The target is a Group 1 truncated hemoglobin from Pseudorhodoplanes.

Target sequence: MRRSLYDSIGGFGTISKIVLSFYGKVLESEDAAPYFADVDMQQLIDHQTKFICSLLGGPASFTDDQIRLAHRSINVTDDAFNHIAALFVEALNDAKLPAADIDAIAKAFEAKRPLIVPR

Starting minibinder sequence: QISFVDLEMTDEEFAEAMQKPFRKLLAEFVEENGDDEEEKEELASKWDKLFEAARRLRRRLRQQ

The two are predicted to dock like this:
């Protein structure tokens, strides 16, 4: 039976570390930080960790409507999405994931652009 | 409800407030990954870096 990408990279443990690394990079970025700084920190970490778990075939599940609603009020632009995605890839590289896994994860994240960027 | 940019909160109050989200994450991490000290220390190290990034952001905003 084929393993999910979630299982193959190390599941919740690996994803938790990646998410923390990612948000560290986000908060250091003057262009990205404004989108994340005025939100509840506990909910942000919890929701983003579970969002990435779900994205990779893990146990959590988010509907398209839940994703759209979570991003409705922060008005992410295409340029901001591109920058944030690049920071996420940096975090994946820092975790030393194989290039093929990074590519698959980045494509899965990119597929969520229509739900995150309004209009 | 604790925001990275709640500047009325002192840095000491912010540090205390950040402990609860970390303890929640750590509890989930142990539940999913087991109680390996080396793995927990790695998670804590990543959390410390996030915390320091947040402190630097708060300082930048106070200077505006």
């Amino acid at each position: 039976m084929r393993r999910s990408l979630y299982d193959s990279i190390g599941g919740f443990g690996t994803i938790s570390k990646i998410v923390l690394s990612f948000y560290g990079k986000v908060l250091e970025s003057e262009d990205a930080a404004p989108y994340f700084a005025d939100v509840d920190m506990q909910q942000l970490i919890d929701h983003q960790t579970k969002f990435i778990c779900s994205l990779l075939g893990g146990p959590a599940s988010f509907t398209d409507d839940q994703i759209r609603l979570a991003h409705r009020s922060i008005n992410v632009t295409d340029d901001a999405f591109n920058h944030i995605a690049a920071l996420f890839v940096e975090a994946l590289n820092d975790a030393k994931l194989p290039a093929a896994d990074i590519d698959a994860i980045a494509k899965a994240f990119e597929a969520k652009r229509p739900l995150i960027v309004p209009r | 409800q604790i925001s990275f940019v709640d500047l009325e909160m002192t840095d000491e109050e912010f540090a205390e407030a950040m402990q609860k989200p970390f303890r929640k994450l750590l509890a989930e991490f142990v539940e999913e990954n087991g109680d390996d000290e080396e793995e927990k220390e790695e998670l804590a190290s990543k959390w410390d870096k996030l915390f320091e990034a947040a402190r630097r952001l708060r300082r930048r905003l106070r200077q505006q």

All complexes described here are models, and the binding outcomes drawn from them are predictions, not measurements.

The first variant makes F29A+K46R in the starting design, which serves as the initial baseline. Binder F29, in helix 1, lies against target G13 and K17, and K46, in helix 2, against target K17 and L20. Versus the baseline, the variant is predicted to bind far worse. A29 only grazes target F12, while R46 keeps the lysine's contacts and adds a hydrogen bond to the backbone of target D94. Helix 2 also loses contacts at binder L43, L50 and R60. Removing the aromatic ring is a plausible cause, although the mutations are not tested separately.

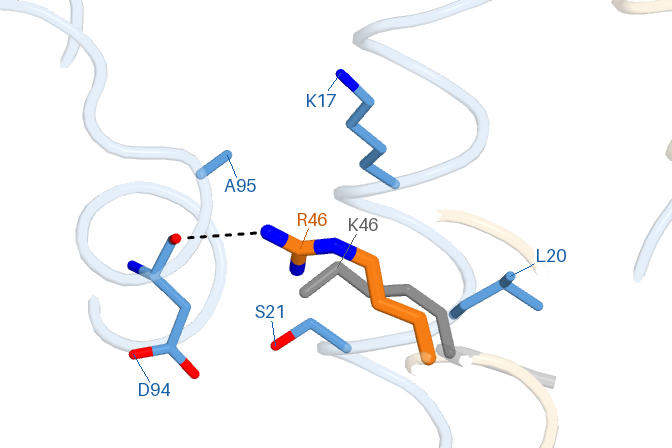
K46R near target K17, L20 and D94, with the old side chain in gray, the new one in orange and target residues in blue. The close-ups each come from a single predicted structure, whose polar contacts are dashed; the discussion ignores those that don't recur across predictions.

E28K reverses the charge of a helix 1 glutamate that rests on target F12, close to the similarly charged target D46. Predicted affinity after E28K stands about level with that of the baseline, which is retained. K28 still touches F12, so relieving the apparent repulsion seems to offer little.

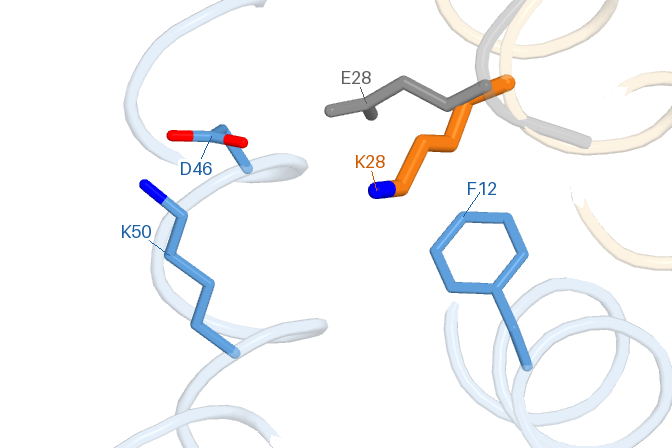
Binder E28K beside target F12, D46 and K50.

E28R puts arginine in place of the same glutamate, next to target F12 and D46. With E28R, the binder likely ranks alongside the baseline, and the mutation is not kept. R28 preserves the F12 contact, while binder K24 leaves target Q42 and binder R60 loses its salt bridge to target E28. A long side chain of either charge appears adequate here.

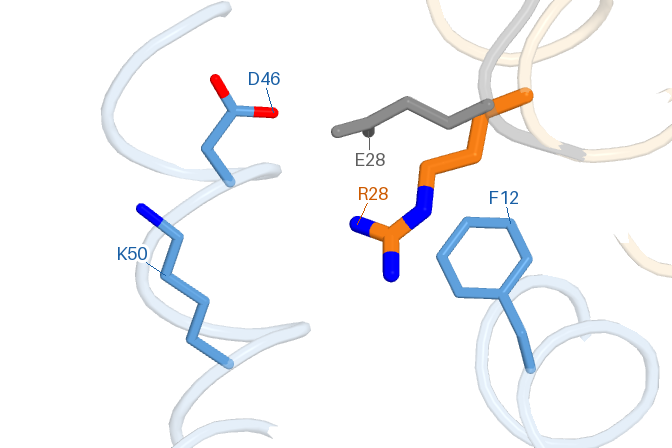
Binder E28R beside target F12, D46 and K50.

K24A+F29H+E32K alters helix 1. Binder K24 touches target Q42 and forms a salt bridge with target D46, F29 covers target G13 and K17, and E32 meets target F12. Versus the baseline, this combination is predicted to bind worse. A24 loses the salt bridge and scarcely reaches Q42, H29 retains only G13, and K32 stays on F12. The bridge from binder R60 to target E28 also disappears. The lost charge pairs or the smaller, more polar ring could account for the decline.

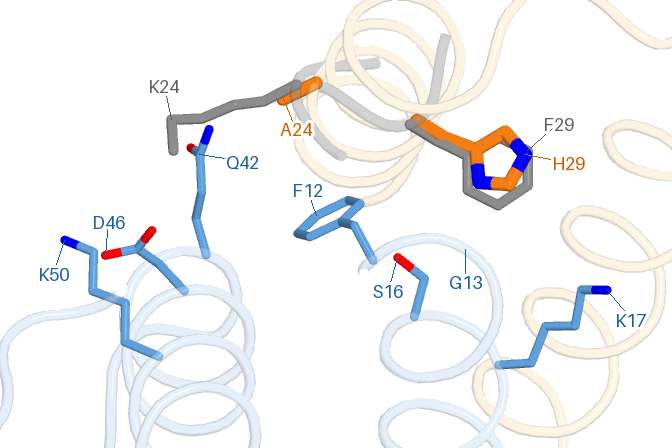
F29H and K24A with target G13, K17, Q42 and D46.

E42D shortens a helix 2 glutamate that lies against target K17 and forms a salt bridge with it. Computed affinity after E42D is roughly that of the baseline, so E42 stays. D42 makes both interactions, suggesting that either acid can reach the flexible lysine.

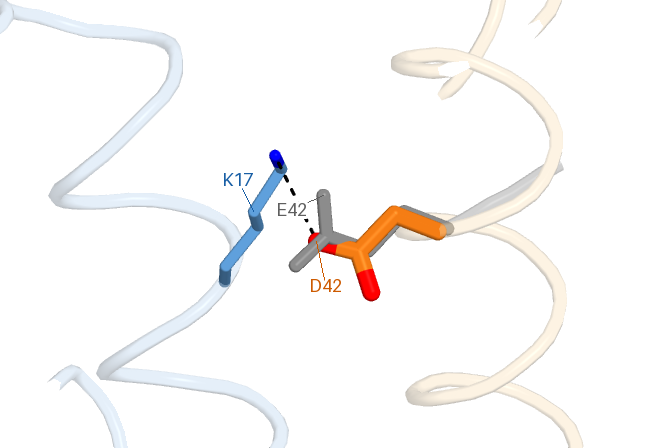
E42D next to target K17.

L25E+E42F replaces a helix 1 leucine that contacts target L20, along with the same glutamate paired to target K17. With these mutations, the binder likely ranks far below the baseline. Modelling gives no reliable placement on the target, so new contacts cannot be assigned. Burying a carboxylate beside a leucine is generally costly, and phenylalanine cannot form a salt bridge, so either mutation may be responsible.

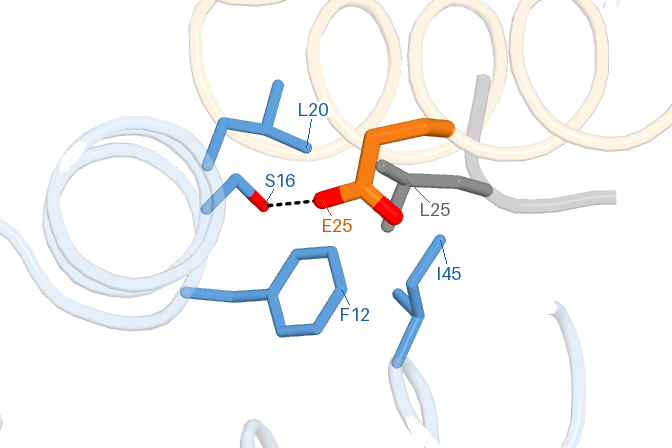
L25E with target F12, S16, L20 and I45.

K20S+L25W+L57W involves both helices. Binder K20 only brushes target Q42, L25 sits on target L20, and L57, in helix 2, touches target A33. Versus the baseline, the variant is expected to bind far worse. S20 has no stable partner, but W25 spreads over target S16, V19, L20, I45 and T49, and W57 over target L27, A33 and A37. Binder F29 gains target S16, and V5 loses target D38. These mostly broader contacts do not explain the result, though the bulky rings may be hard to accommodate.

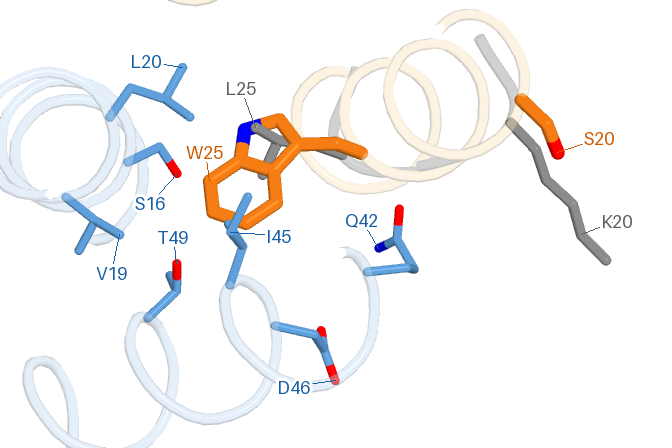
L25W and K20S with target S16, V19, L20, Q42, I45 and T49.

I2L+E32K pairs a mutation in the N-terminal loop with one in helix 1. Binder I2 hydrogen-bonds through its backbone to target D40 and to the backbone of target M41, and also rests against M41. Binder E32 touches target F12. Predicted affinity after I2L+E32K stands above that of the baseline, and this variant becomes the new baseline. L2 keeps both M41 interactions but lacks the D40 bond, and K32 remains on F12. The contacts offer no clear reason for the gain, and neither mutation can be credited alone.

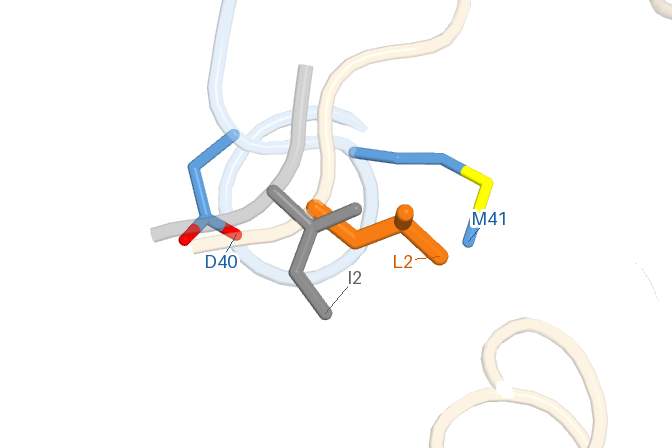
I2L beside target D40 and M41.

F4V shrinks a loop residue that contacts target L27, A37 and M41 and shares a backbone hydrogen bond with A37. With F4V, the binder likely ranks above the baseline, and the mutation is carried forward. V4 touches only M41, and binder L50 loses target L27, but binder L2 restores the backbone bond to target D40. The smaller side chain may let the loop settle more favorably along the target, even with fewer contacts of its own.

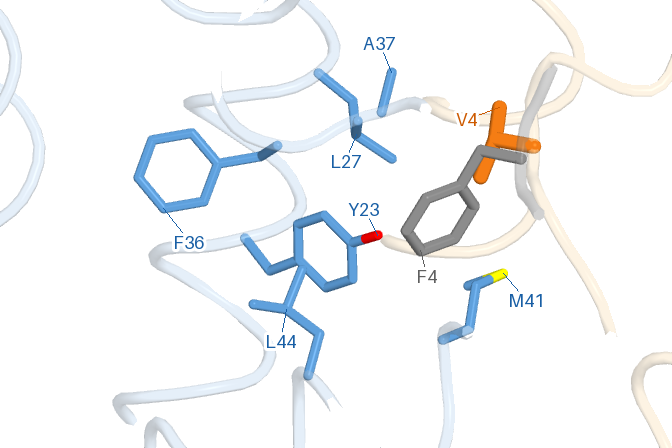
F4V with target Y23, L27, A37 and M41.

E39D shortens another helix 2 acid that forms a salt bridge with target K17. Versus the baseline, E39D is predicted to bind about equally well, and the baseline is unchanged. D39 maintains the bridge. As at binder position 42, the length of the acid seems to matter little.

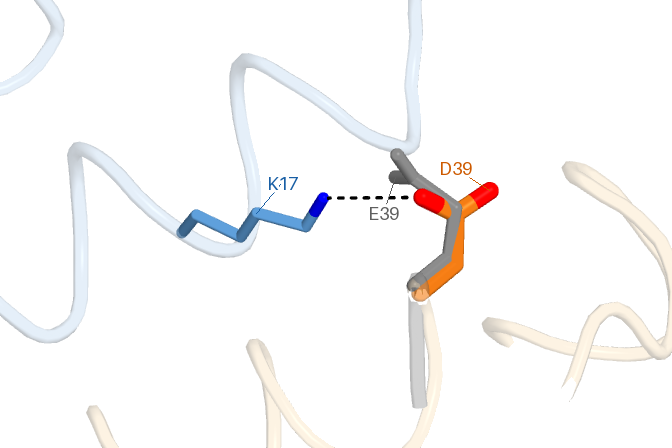
E39D next to target K17.

F29Y+A53Y introduces a tyrosine into each helix. In the current baseline, F29 lies over target G13, S16 and K17, and A53 fits against target G24 and E28. Modelled affinity after these mutations falls far below that of the baseline, and the bound arrangement is uncertain. Both positions face glycines of a target helix, where close approach probably leaves little room for an added hydroxyl or a whole ring. Their separate effects are unresolved.

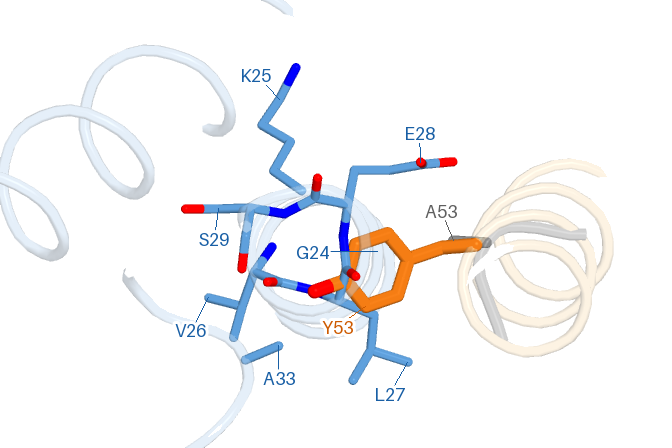
A53Y, with the variant superimposed on the earlier design's pose, near target G24, L27 and E28.

K46R+L57P changes helix 2, where K46 contacts target K17 and L20, and L57 now only skims target L27, A33 and A37. With this pair, the binder likely ranks far below the baseline. No dependable complex emerges. Proline lacks the amide hydrogen needed for helical bonding and may distort the binder itself. However, K46R is also present in the first variant and cannot be assumed harmless.

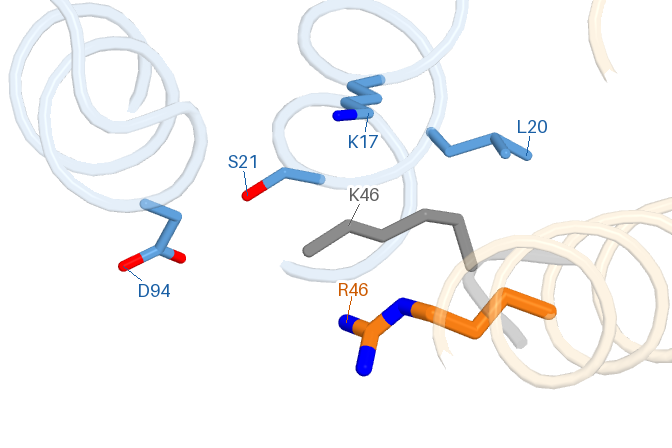
K46R with target K17, L20, S21 and D94.

A53L+R60D enlarges the alanine facing target G24 and E28 and reverses the charge of a helix 2 arginine now in marginal contact with target L27, E28 and E30. Versus the baseline, the variant is predicted to bind far worse. L53 keeps the alanine's partners, D60 makes no consistent contact, and binder S3 and V4 gain packing against target D38 and A37, respectively. Lost contacts explain little here. Crowding at G24, or repulsion between D60 and the target's glutamates, may be involved.

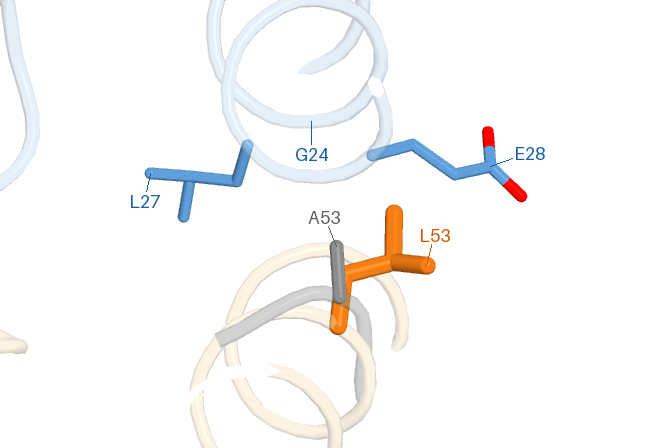
A53L facing target G24, L27 and E28.

L2R+P21H+E28L spans the loop and helix 1. Binder L2 makes backbone hydrogen bonds with target D40 and M41, P21 touches target Q42, and binder E28 lies on target F12 near D46. Expected affinity after these mutations stands far below that of the baseline. H21 and L28 retain Q42 and F12, but R2 loses both bonds and hardly reaches D40. Binder S3 trades its hydrogen bond to target D38 for packing, N33 does the reverse at target G13, and K24 leaves target Q42. Disrupted loop bonding is a reasonable explanation, although no mutation is isolated.

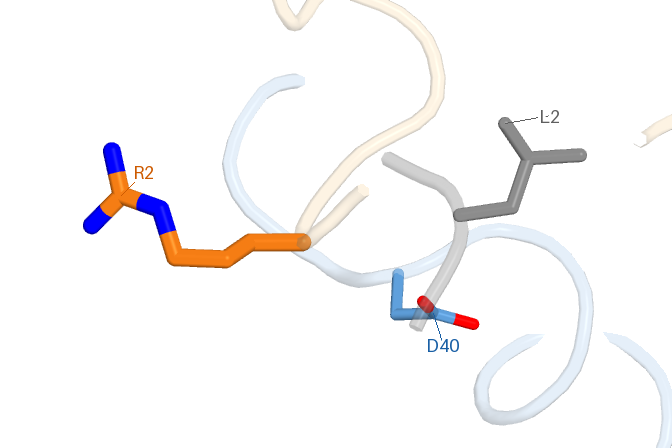
L2R near target D40, with the old binder superimposed on the new pose.

L43N places a polar amide at a helix 2 position where leucine contacts target S16 and L20. With L43N, the binder likely ranks far below the baseline. It can no longer be positioned on the target with confidence. Because this is a single mutation between residues of similar size, it suggests that nonpolar packing here is important, either to cover L20 or to hold the binder's helices together.

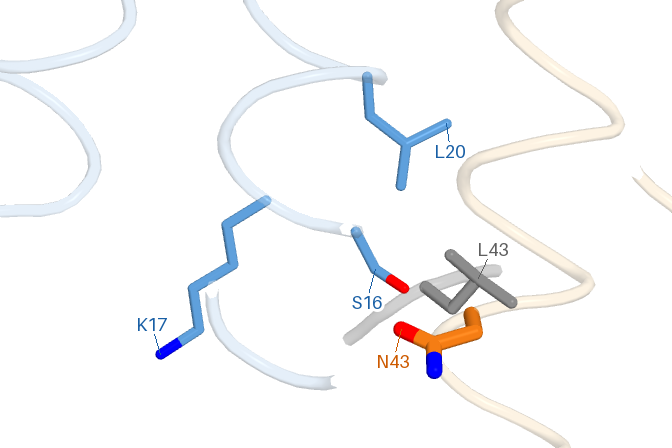
L43N with target S16, K17 and L20.

S3N+P21A+E39D combines loop and helix mutations. Binder S3 hydrogen-bonds to target D38 and the backbone of target A37, P21 meets target Q42, and E39 pairs with target K17. Versus the baseline, this variant is predicted to bind better, and all three mutations are kept. N3 gives up the A37 bond but both hydrogen-bonds to and lies against D38, while A21 and D39 preserve the earlier contacts. Binder L2 regains packing with target M41, and K24 loses target Q42. Since E39D alone is about neutral, the gain may come from a better loop fit, from alanine's greater helix propensity, or from both.

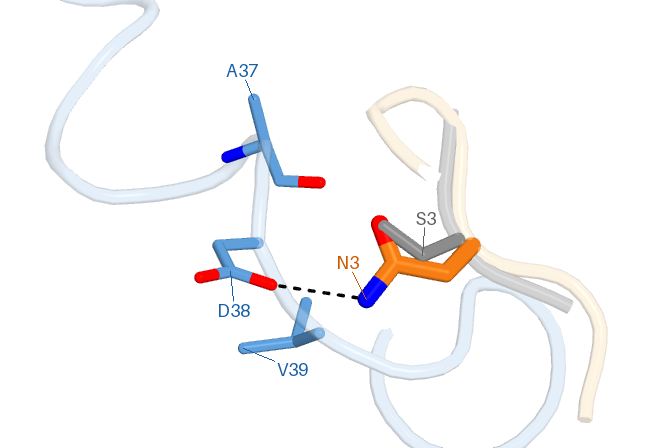
S3N beside target A37, D38 and V39.

The best design overall carries I2L+S3N+F4V+P21A+E32K+E39D. It is predicted to bind far better than the starting design, and its interface is modelled with confidence.

Final sequence: QLNVVDLEMTDEEFAEAMQKAFRKLLAEFVEKNGDDEEDKEELASKWDKLFEAARRLRRRLRQQ

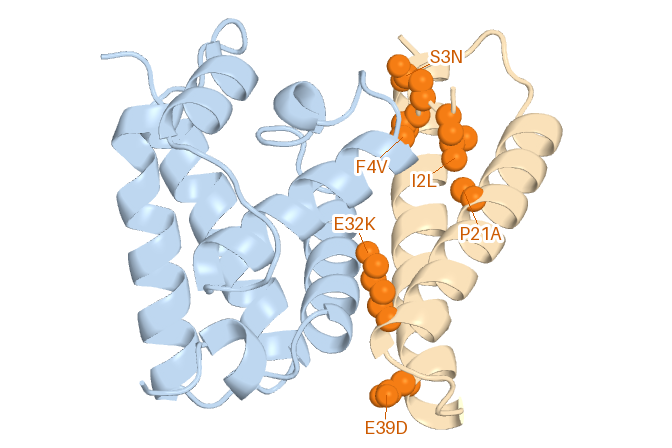
The final complex, with the target in pale blue, the binder in pale orange and side chains that differ from the start as orange spheres.

The predictions favor a binder that covers target L20 with hydrophobic side chains, supplied by L25, L43 and W47, and lays F29 across target G13, S16 and K17. The evidence is most direct for L43. Every variant altering position 25 or 29 also ranks lower, but each carries other mutations. Next to this patch, acids at binder positions 39 and 42 pair with target K17, and either tolerates aspartate individually. Farther along helix 2, the best design keeps a small A53 against target G24 and pairs R56 with target E28.

The N-terminal loop follows target A37 to M41, and every predicted improvement includes a mutation there. The favored arrangement has L2 making backbone hydrogen bonds to target D40 and M41, a polar N3 at target D38, and valine in preference to phenylalanine at position 4. Binder F14, M18 and L50, which are not varied, add nonpolar cover around target M41. Near target F12, binder position 28 accepts long side chains of either charge, and position 32 accommodates lysine.

The predictions argue against a polar replacement such as asparagine at binder position 43. With less certainty, because the mutations come in combination, they also disfavor charge or great bulk at 25, replacing F29, enlarging A53, arginine at 2 or 46, proline at 57 and an acid at 60. Against this target, additional contacts alone are a poor guide to predicted affinity.